Reading a minibinder interface through its mutants

The target is a DUF6878 domain-containing protein from Sphaerotilaceae. Its binding site combines acidic helical surface, strands carrying aromatic and charged side chains, and nearby loops.

Target sequence: MTPEKTNNSADATEPARYVIDEASVLGRNRRILLATLVQAGAVTATATYVGCGDSGGVEDVSVEMPAEAPFNMAALVTMFAERGVFENGEWQTTIVEQQLSIEQALRDFADEVIDVVHGGWENGDGGSGSVIFDCQAGTVRIEHTAYFTDSDYEETTF

Starting minibinder, 90 residues: MSKKGLRIQLDILVIRFNFVQQKLQNLKKEAKKLGGDDVDFDNFDDINEFINDEGASPEIKRVFRKAYKLLRRLRKVERRIIAVAKLLRQ

Computed backbone of the complex, before any changes:
Amino acid sequence: MTPEKTNNSADATEPARYVIDEASVLGRNRRILLATLVQAGAVTATATYVGCGDSGGVEDVSVEMPAEAPFNMAALVTMFAERGVFENGEWQTTIVEQQLSIEQALRDFADEVIDVVHGGWENGDGGSGSVIFDCQAGTVRIEHTAYFTDSDYEETTF
Amino acid sequence: MSKKGLRIQLDILVIRFNFVQQKLQNLKKEAKKLGGDDVDFDNFDDINEFINDEGASPEIKRVFRKAYKLLRRLRKVERRIIAVAKLLRQ
């Protein structure tokens, strides 16, 4: 399922909003992860990413708890995934359940949403950013920086 | 993009998917020879268990790090295929 991107072109300073199909695998997993984090008492969860040269992805996942409370990153959560098979000359997609540690589930979700929102972000000069689960707001946001190459002329004579 | 263009893109992506999947199967055979039986190369946590196992040899860890990277690539190609297939149904 492809999420819709909504931008307000009249105000370039406003964040872009994305409408995720709540029935999609991405939408279901968003709800599962936010509910799991909220039930554990988390304040935020953050997946950071960086890449260039057609390489990269999520590098780190962390969960912020109040008052230094511990968070069990190894706790299991059941997530949904779309998996494909080639049958009868056609690509067929099924939805499967998979049990993952919450650390890996956050990483997988972040990798997926980054691809959806910023497809091709790691190509060429690349980029970096964070996928942030805001437990108080019940939202997931992406803070993204796209890199580009600039050059300066400089001359030194001896 | 036209439906003909999307079909061509889909065919290319399926070829890439099959190529990466074959590489993963080859790594699974290599892992079996090194004593890494019973690892599911379609589950990141299982792969990470070997990467983080202090008792695993550097050779086994290197194979499993390769498997992790290939699985990430496979999942990325798979997501792209699914997106293109959905557009073709419109």

All structures and binding outcomes here come from computation, with no experiment behind them. Every substitution is in the binder, and each mutant is built on and compared with the running best, initially the starting design.

What happens with Phe44 to Leu in helix 2 and Arg79 to Gln in helix 3?

Prediction: computed binding goes down sharply. Phe44 lay against target Gln104 and Asp108, while Arg79 formed a salt bridge with target Asp115. The mutant cannot be placed reliably, perhaps because leucine covers less surface and glutamine lacks the charge.

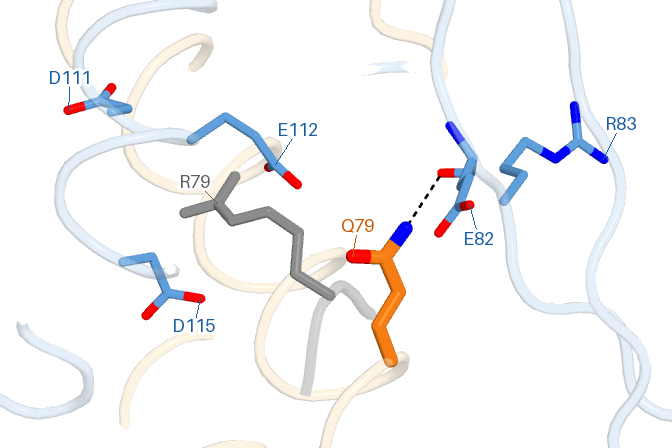
Arg79 to Gln near target Asp111, Glu112 and Asp115, with the old side chain gray, the new one orange and target residues blue. Here and below, any dashes link polar atoms that lie close in one sampled model; the text goes by what most predictions agree on, which may be fewer bonds.

How do Arg75 to Leu and Glu78 to Arg, both in helix 3, fare?

Prediction: the modelled interaction gets much weaker. Glu78 paired with target Arg83 and hydrogen-bonded to the target's Gly84 backbone. No dependable pose emerges. Leu75 removes a positive charge near Arg83, but Arg78 introduces another, plausibly turning attraction into repulsion.

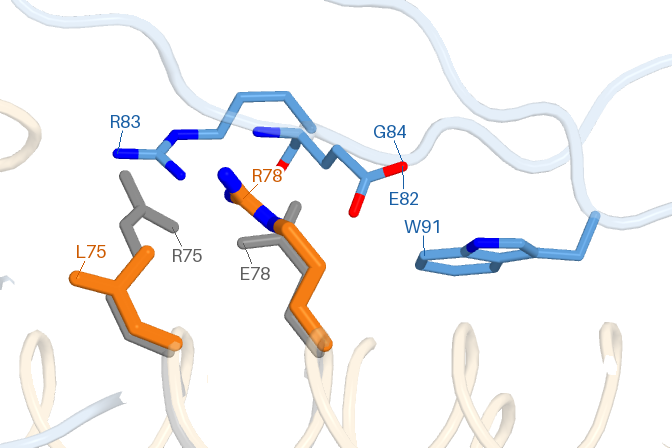
Glu78 to Arg and Arg75 to Leu, overlaid on the earlier pose, near target Arg83, Gly84 and Trp91.

What about Arg75 to Asp with Lys86 to Tyr, further along helix 3?

Prediction: this mutant comes out far behind. Aspartate looks suited to target Arg83, yet the binding arrangement becomes uncertain. Arg75 may offer useful packing despite its charge, and tyrosine cannot reproduce the salt bridge from Lys86 to target Glu82.

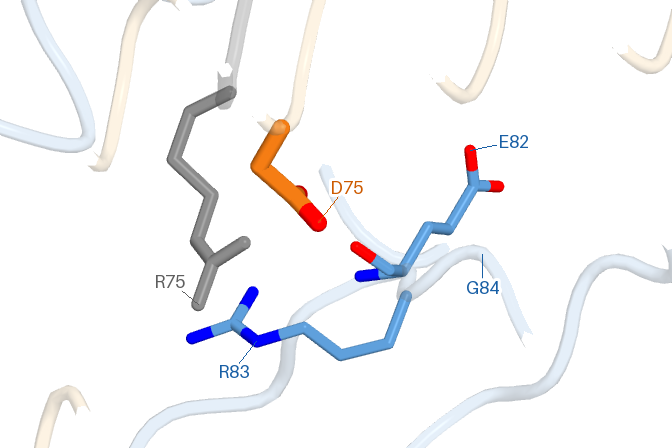
Arg75 to Asp beside target Glu82, Arg83 and Gly84.

What follows from Asn52 to Arg in helix 2 and Lys76 to Arg in helix 3?

Prediction: predicted affinity increases. Asn52 had no lasting partner, whereas Arg52 pairs with target Glu103, despite nearby target Arg107. Lys76 bridged to target Asp115 and Glu122. Arg76 keeps the Glu122 bridge and hydrogen-bonds to the target's Gly56 backbone, while binder Arg80 picks up Asp115. Binder Arg72 trades its bridge with target Asp111 for a bond to Gly56. Arginine's broad, hydrogen-bonding tip probably suits this acidic surface. Both substitutions enter the running best.

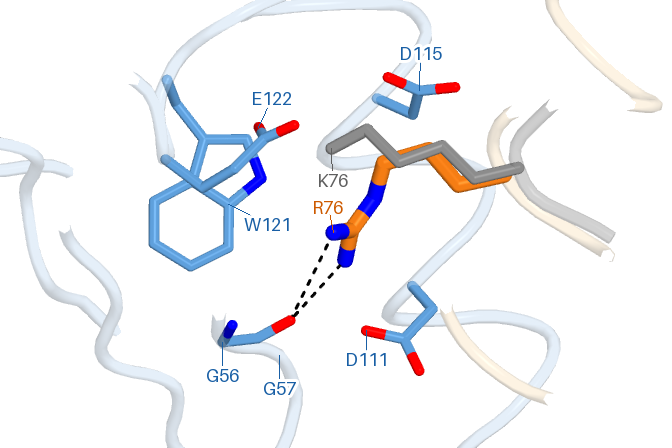
Lys76 to Arg among target Gly56, Asp115 and Glu122.

How does helix 3 respond to Arg72 to Gln, Arg73 to Gly and Arg79 to Lys?

Prediction: predicted affinity falls steeply. Gln72 loses arginine's hydrogen bonds to the backbone of target Gly56 and Val58. Lys79 stays positive but only grazes the acidic helix, losing the bridge to target Asp115. Arg73 made little contact, though glycine may loosen the binder's helix.

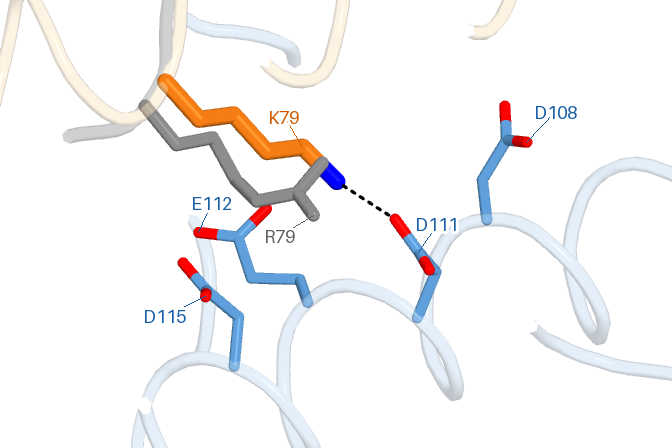
Arg79 to Lys facing target Asp108, Asp111, Glu112 and Asp115.

What do Arg52 to Ala, Glu78 to Tyr and Arg80 to Glu do?

Prediction: computed binding goes down a long way. Their salt bridges to target Glu103, Arg83, Asp115 and Glu122 disappear, and the binder sits differently. Tyr78 now lies against target Phe86, Glu90 and Trp91, and Glu80 against target Thr2. Those charge pairs likely helped set the earlier orientation.

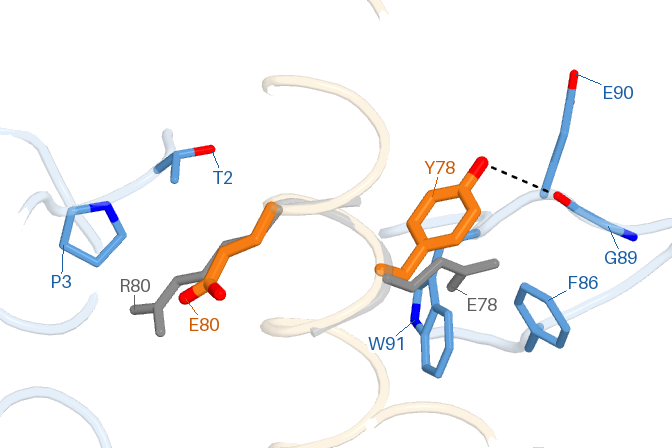
Glu78 to Tyr and Arg80 to Glu near target Thr2, Phe86 and Trp91, with the earlier binder overlaid on the mutant's pose.

Where do Arg73 to Ile, Arg79 to Gln and Arg80 to Met lead?

Prediction: the modelled interaction gets far weaker. No convincing complex forms. Arg79 and Arg80 engaged target Asp115, with Arg80 also reaching target Glu122, and neutral replacements presumably leave those acids poorly matched.

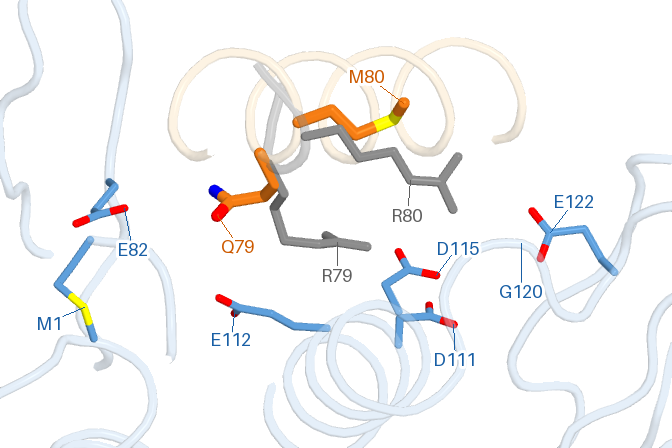
Arg79 to Gln and Arg80 to Met near target Glu112, Asp115 and Glu122.

What is the effect of Arg72 to Tyr with Arg79 to His?

Prediction: predicted affinity decreases. Tyr72 hydrogen-bonds to target Gly56 and Asp111 but gives up target Val58. His79 rests against target Glu112 and Asp115 without a salt bridge, and binder Arg80 loses its Asp115 bridge too. Hydrogen bonds and packing seem to compensate only partly.

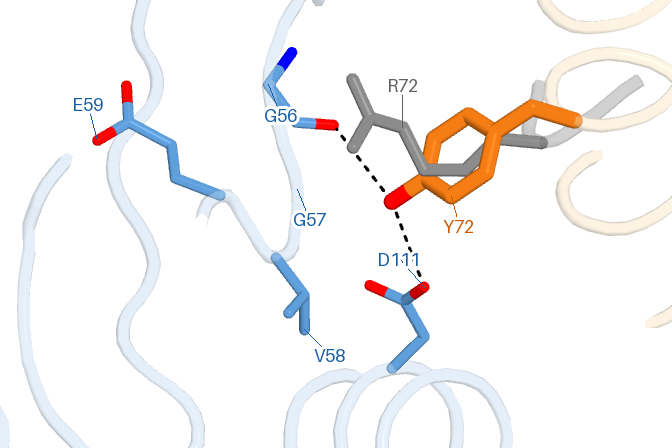
Arg72 to Tyr beside target Gly56, Val58 and Asp111.

How about Arg79 to Ile and Arg80 to Tyr?

Prediction: the pair comes out well behind. The binder adopts another orientation, with Ile79 against target Glu82, Arg83 and Thr93, and Tyr80 merely brushing target Asp115 and Val116. Neither can form a salt bridge, which may explain the move.

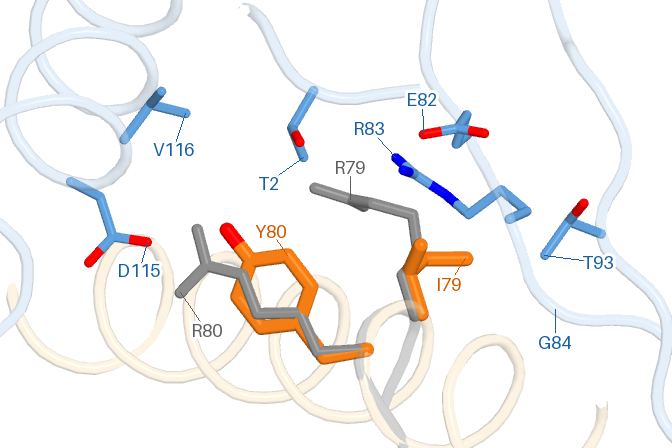
Arg79 to Ile and Arg80 to Tyr near target Glu82, Arg83 and Asp115, with the earlier binder overlaid on the mutant's pose.

What comes of Phe41 to Trp in a loop and Ile81 to Val in helix 3?

Prediction: computed binding stays about level. Neither aromatic at position 41 holds a target contact, and valine meets target Trp91 as isoleucine did. Polar contacts elsewhere are both gained and lost. The running best is unchanged.

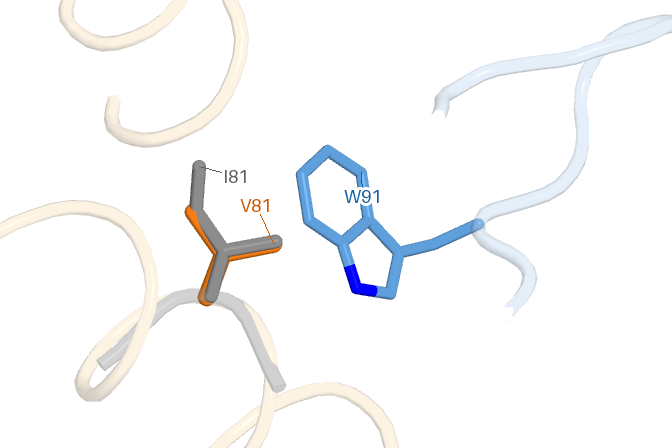
Ile81 to Val beside target Trp91.

What happens with Asn18 to Leu in helix 1, Ile81 to Val and Lys86 to Arg?

Prediction: predicted affinity rises. Asn18 had no stable contact, but Leu18 settles against target Phe86, a natural hydrophobic partner. Val81 still meets target Trp91, and Arg86 retains the bridge to target Glu82. A few polar contacts lapse, including binder Arg80's bridge to target Asp115. Since Val81 appeared in a neutral mutant, Leu18 or Arg86 is the likelier source of the gain. All three are carried forward.

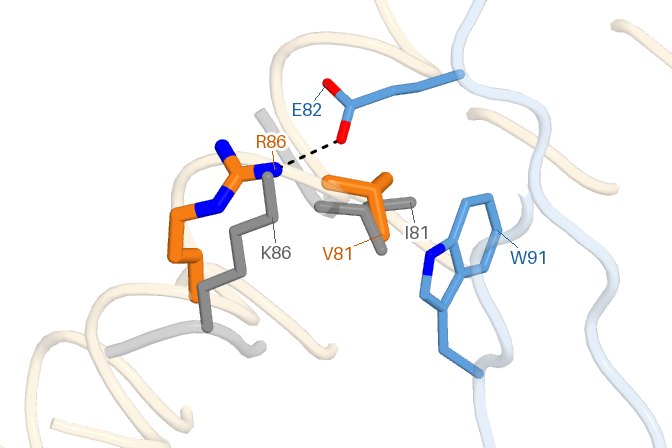
Lys86 to Arg and Ile81 to Val with target Glu82 and Trp91.

How do Arg76 to Ala, Ile82 to Ala and Arg86 to Glu compare?

Prediction: the modelled interaction gets much weaker. Ala76 cannot bond to target Gly56. Ile82 fitted against target Glu82, Trp91 and Thr93, whereas alanine only skims Trp91. Glu86 loses the bridge to target Glu82, whose charge it now shares. Any of these losses could contribute.

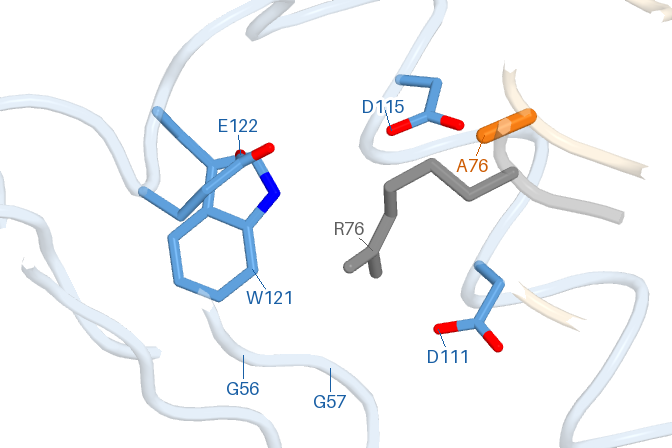
Arg76 to Ala near target Gly56, Asp115 and Glu122.

What about Arg76 to Asp with Glu78 to Asp?

Prediction: computed binding goes down heavily. The binder's placement is unresolved. Asp76 would bring negative charge toward an acidic region, and Asp78, though still negative, may be too short to engage target Arg83 and Gly84 together.

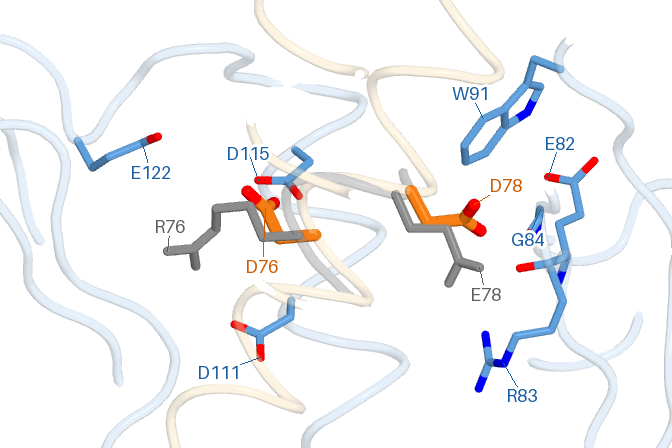
Glu78 to Asp and Arg76 to Asp, overlaid on the earlier pose, near target Arg83, Gly84, Asp115 and Glu122.

What do Arg76 to Ala and Glu78 to Leu bring?

Prediction: predicted affinity falls greatly. The pose is too uncertain to read. These nonpolar side chains cannot supply the bonds to target Gly56, Arg83 and Gly84, a likely cause. Glu78 has always changed alongside other residues, so its own share remains unknown.

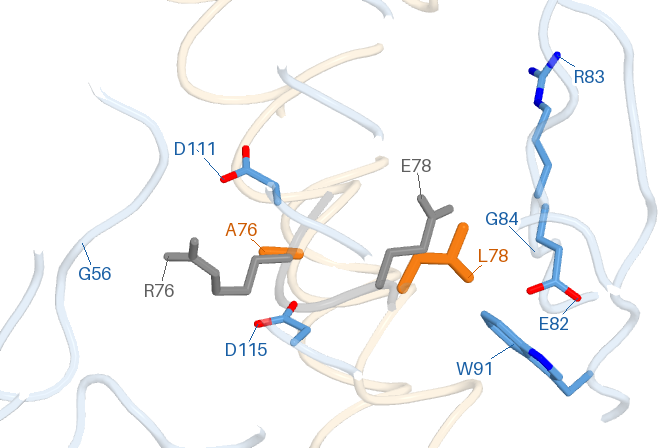
Glu78 to Leu and Arg76 to Ala near target Gly56, Arg83 and Trp91.

What results from Phe19 to Gln in helix 1 and Phe44 to His?

Prediction: predicted affinity holds roughly steady. Position 19 has no regular partner either way. His44 preserves ring packing against target Gln104 and adds a hydrogen bond, without evident benefit. Neither substitution is kept.

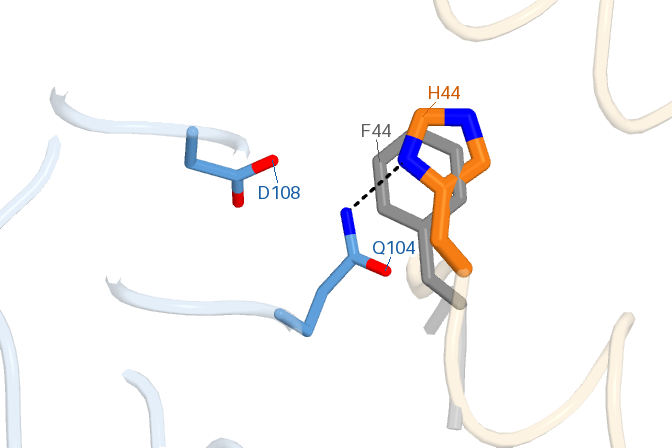
Phe44 to His near target Gln104 and Asp108.

The overall best carries Asn18 to Leu, Asn52 to Arg, Lys76 to Arg, Ile81 to Val and Lys86 to Arg. It comes out far ahead of the start in the prediction, with a confidently modelled interface.

Final sequence: MSKKGLRIQLDILVIRFLFVQQKLQNLKKEAKKLGGDDVDFDNFDDINEFIRDEGASPEIKRVFRKAYKLLRRLRRVERRVIAVARLLRQ

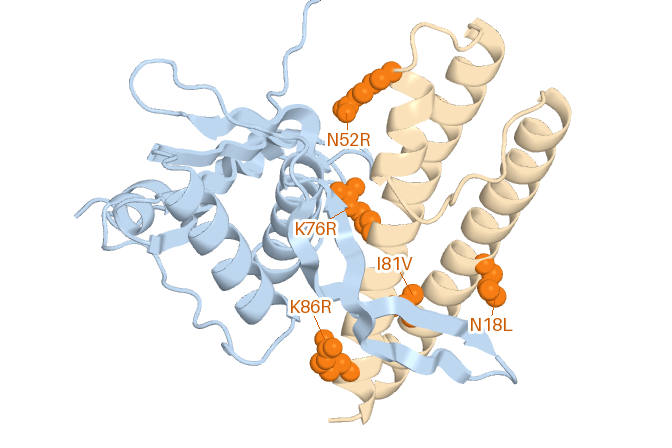
The whole final complex, target pale blue and binder pale orange, with side chains that differ from the start as orange spheres.

The predictions favor a binder whose helix 3 presents arginines at 72 and 76 to the backbone of target Val58 and Gly56, and at 79, 80 and 86 to target Asp115, Glu122 and Glu82. Among them, Glu78 complements target Arg83, with Arg75 packed alongside. Helix 2 supplies Arg52 for target Glu103, Asp45 for target Ser101, and a ring at 44 for target Gln104.

Hydrophobic side chains belong on the target's aromatics: Val14 and Leu18 on Phe86, and Phe17, Ile82 and valine or isoleucine at 81 on Trp91. The predictions discourage replacing Glu78 or Arg79, even with like-charged residues, shrinking Ile82, or putting acids at 76, 80 or 86, though each warning rests on combined substitutions.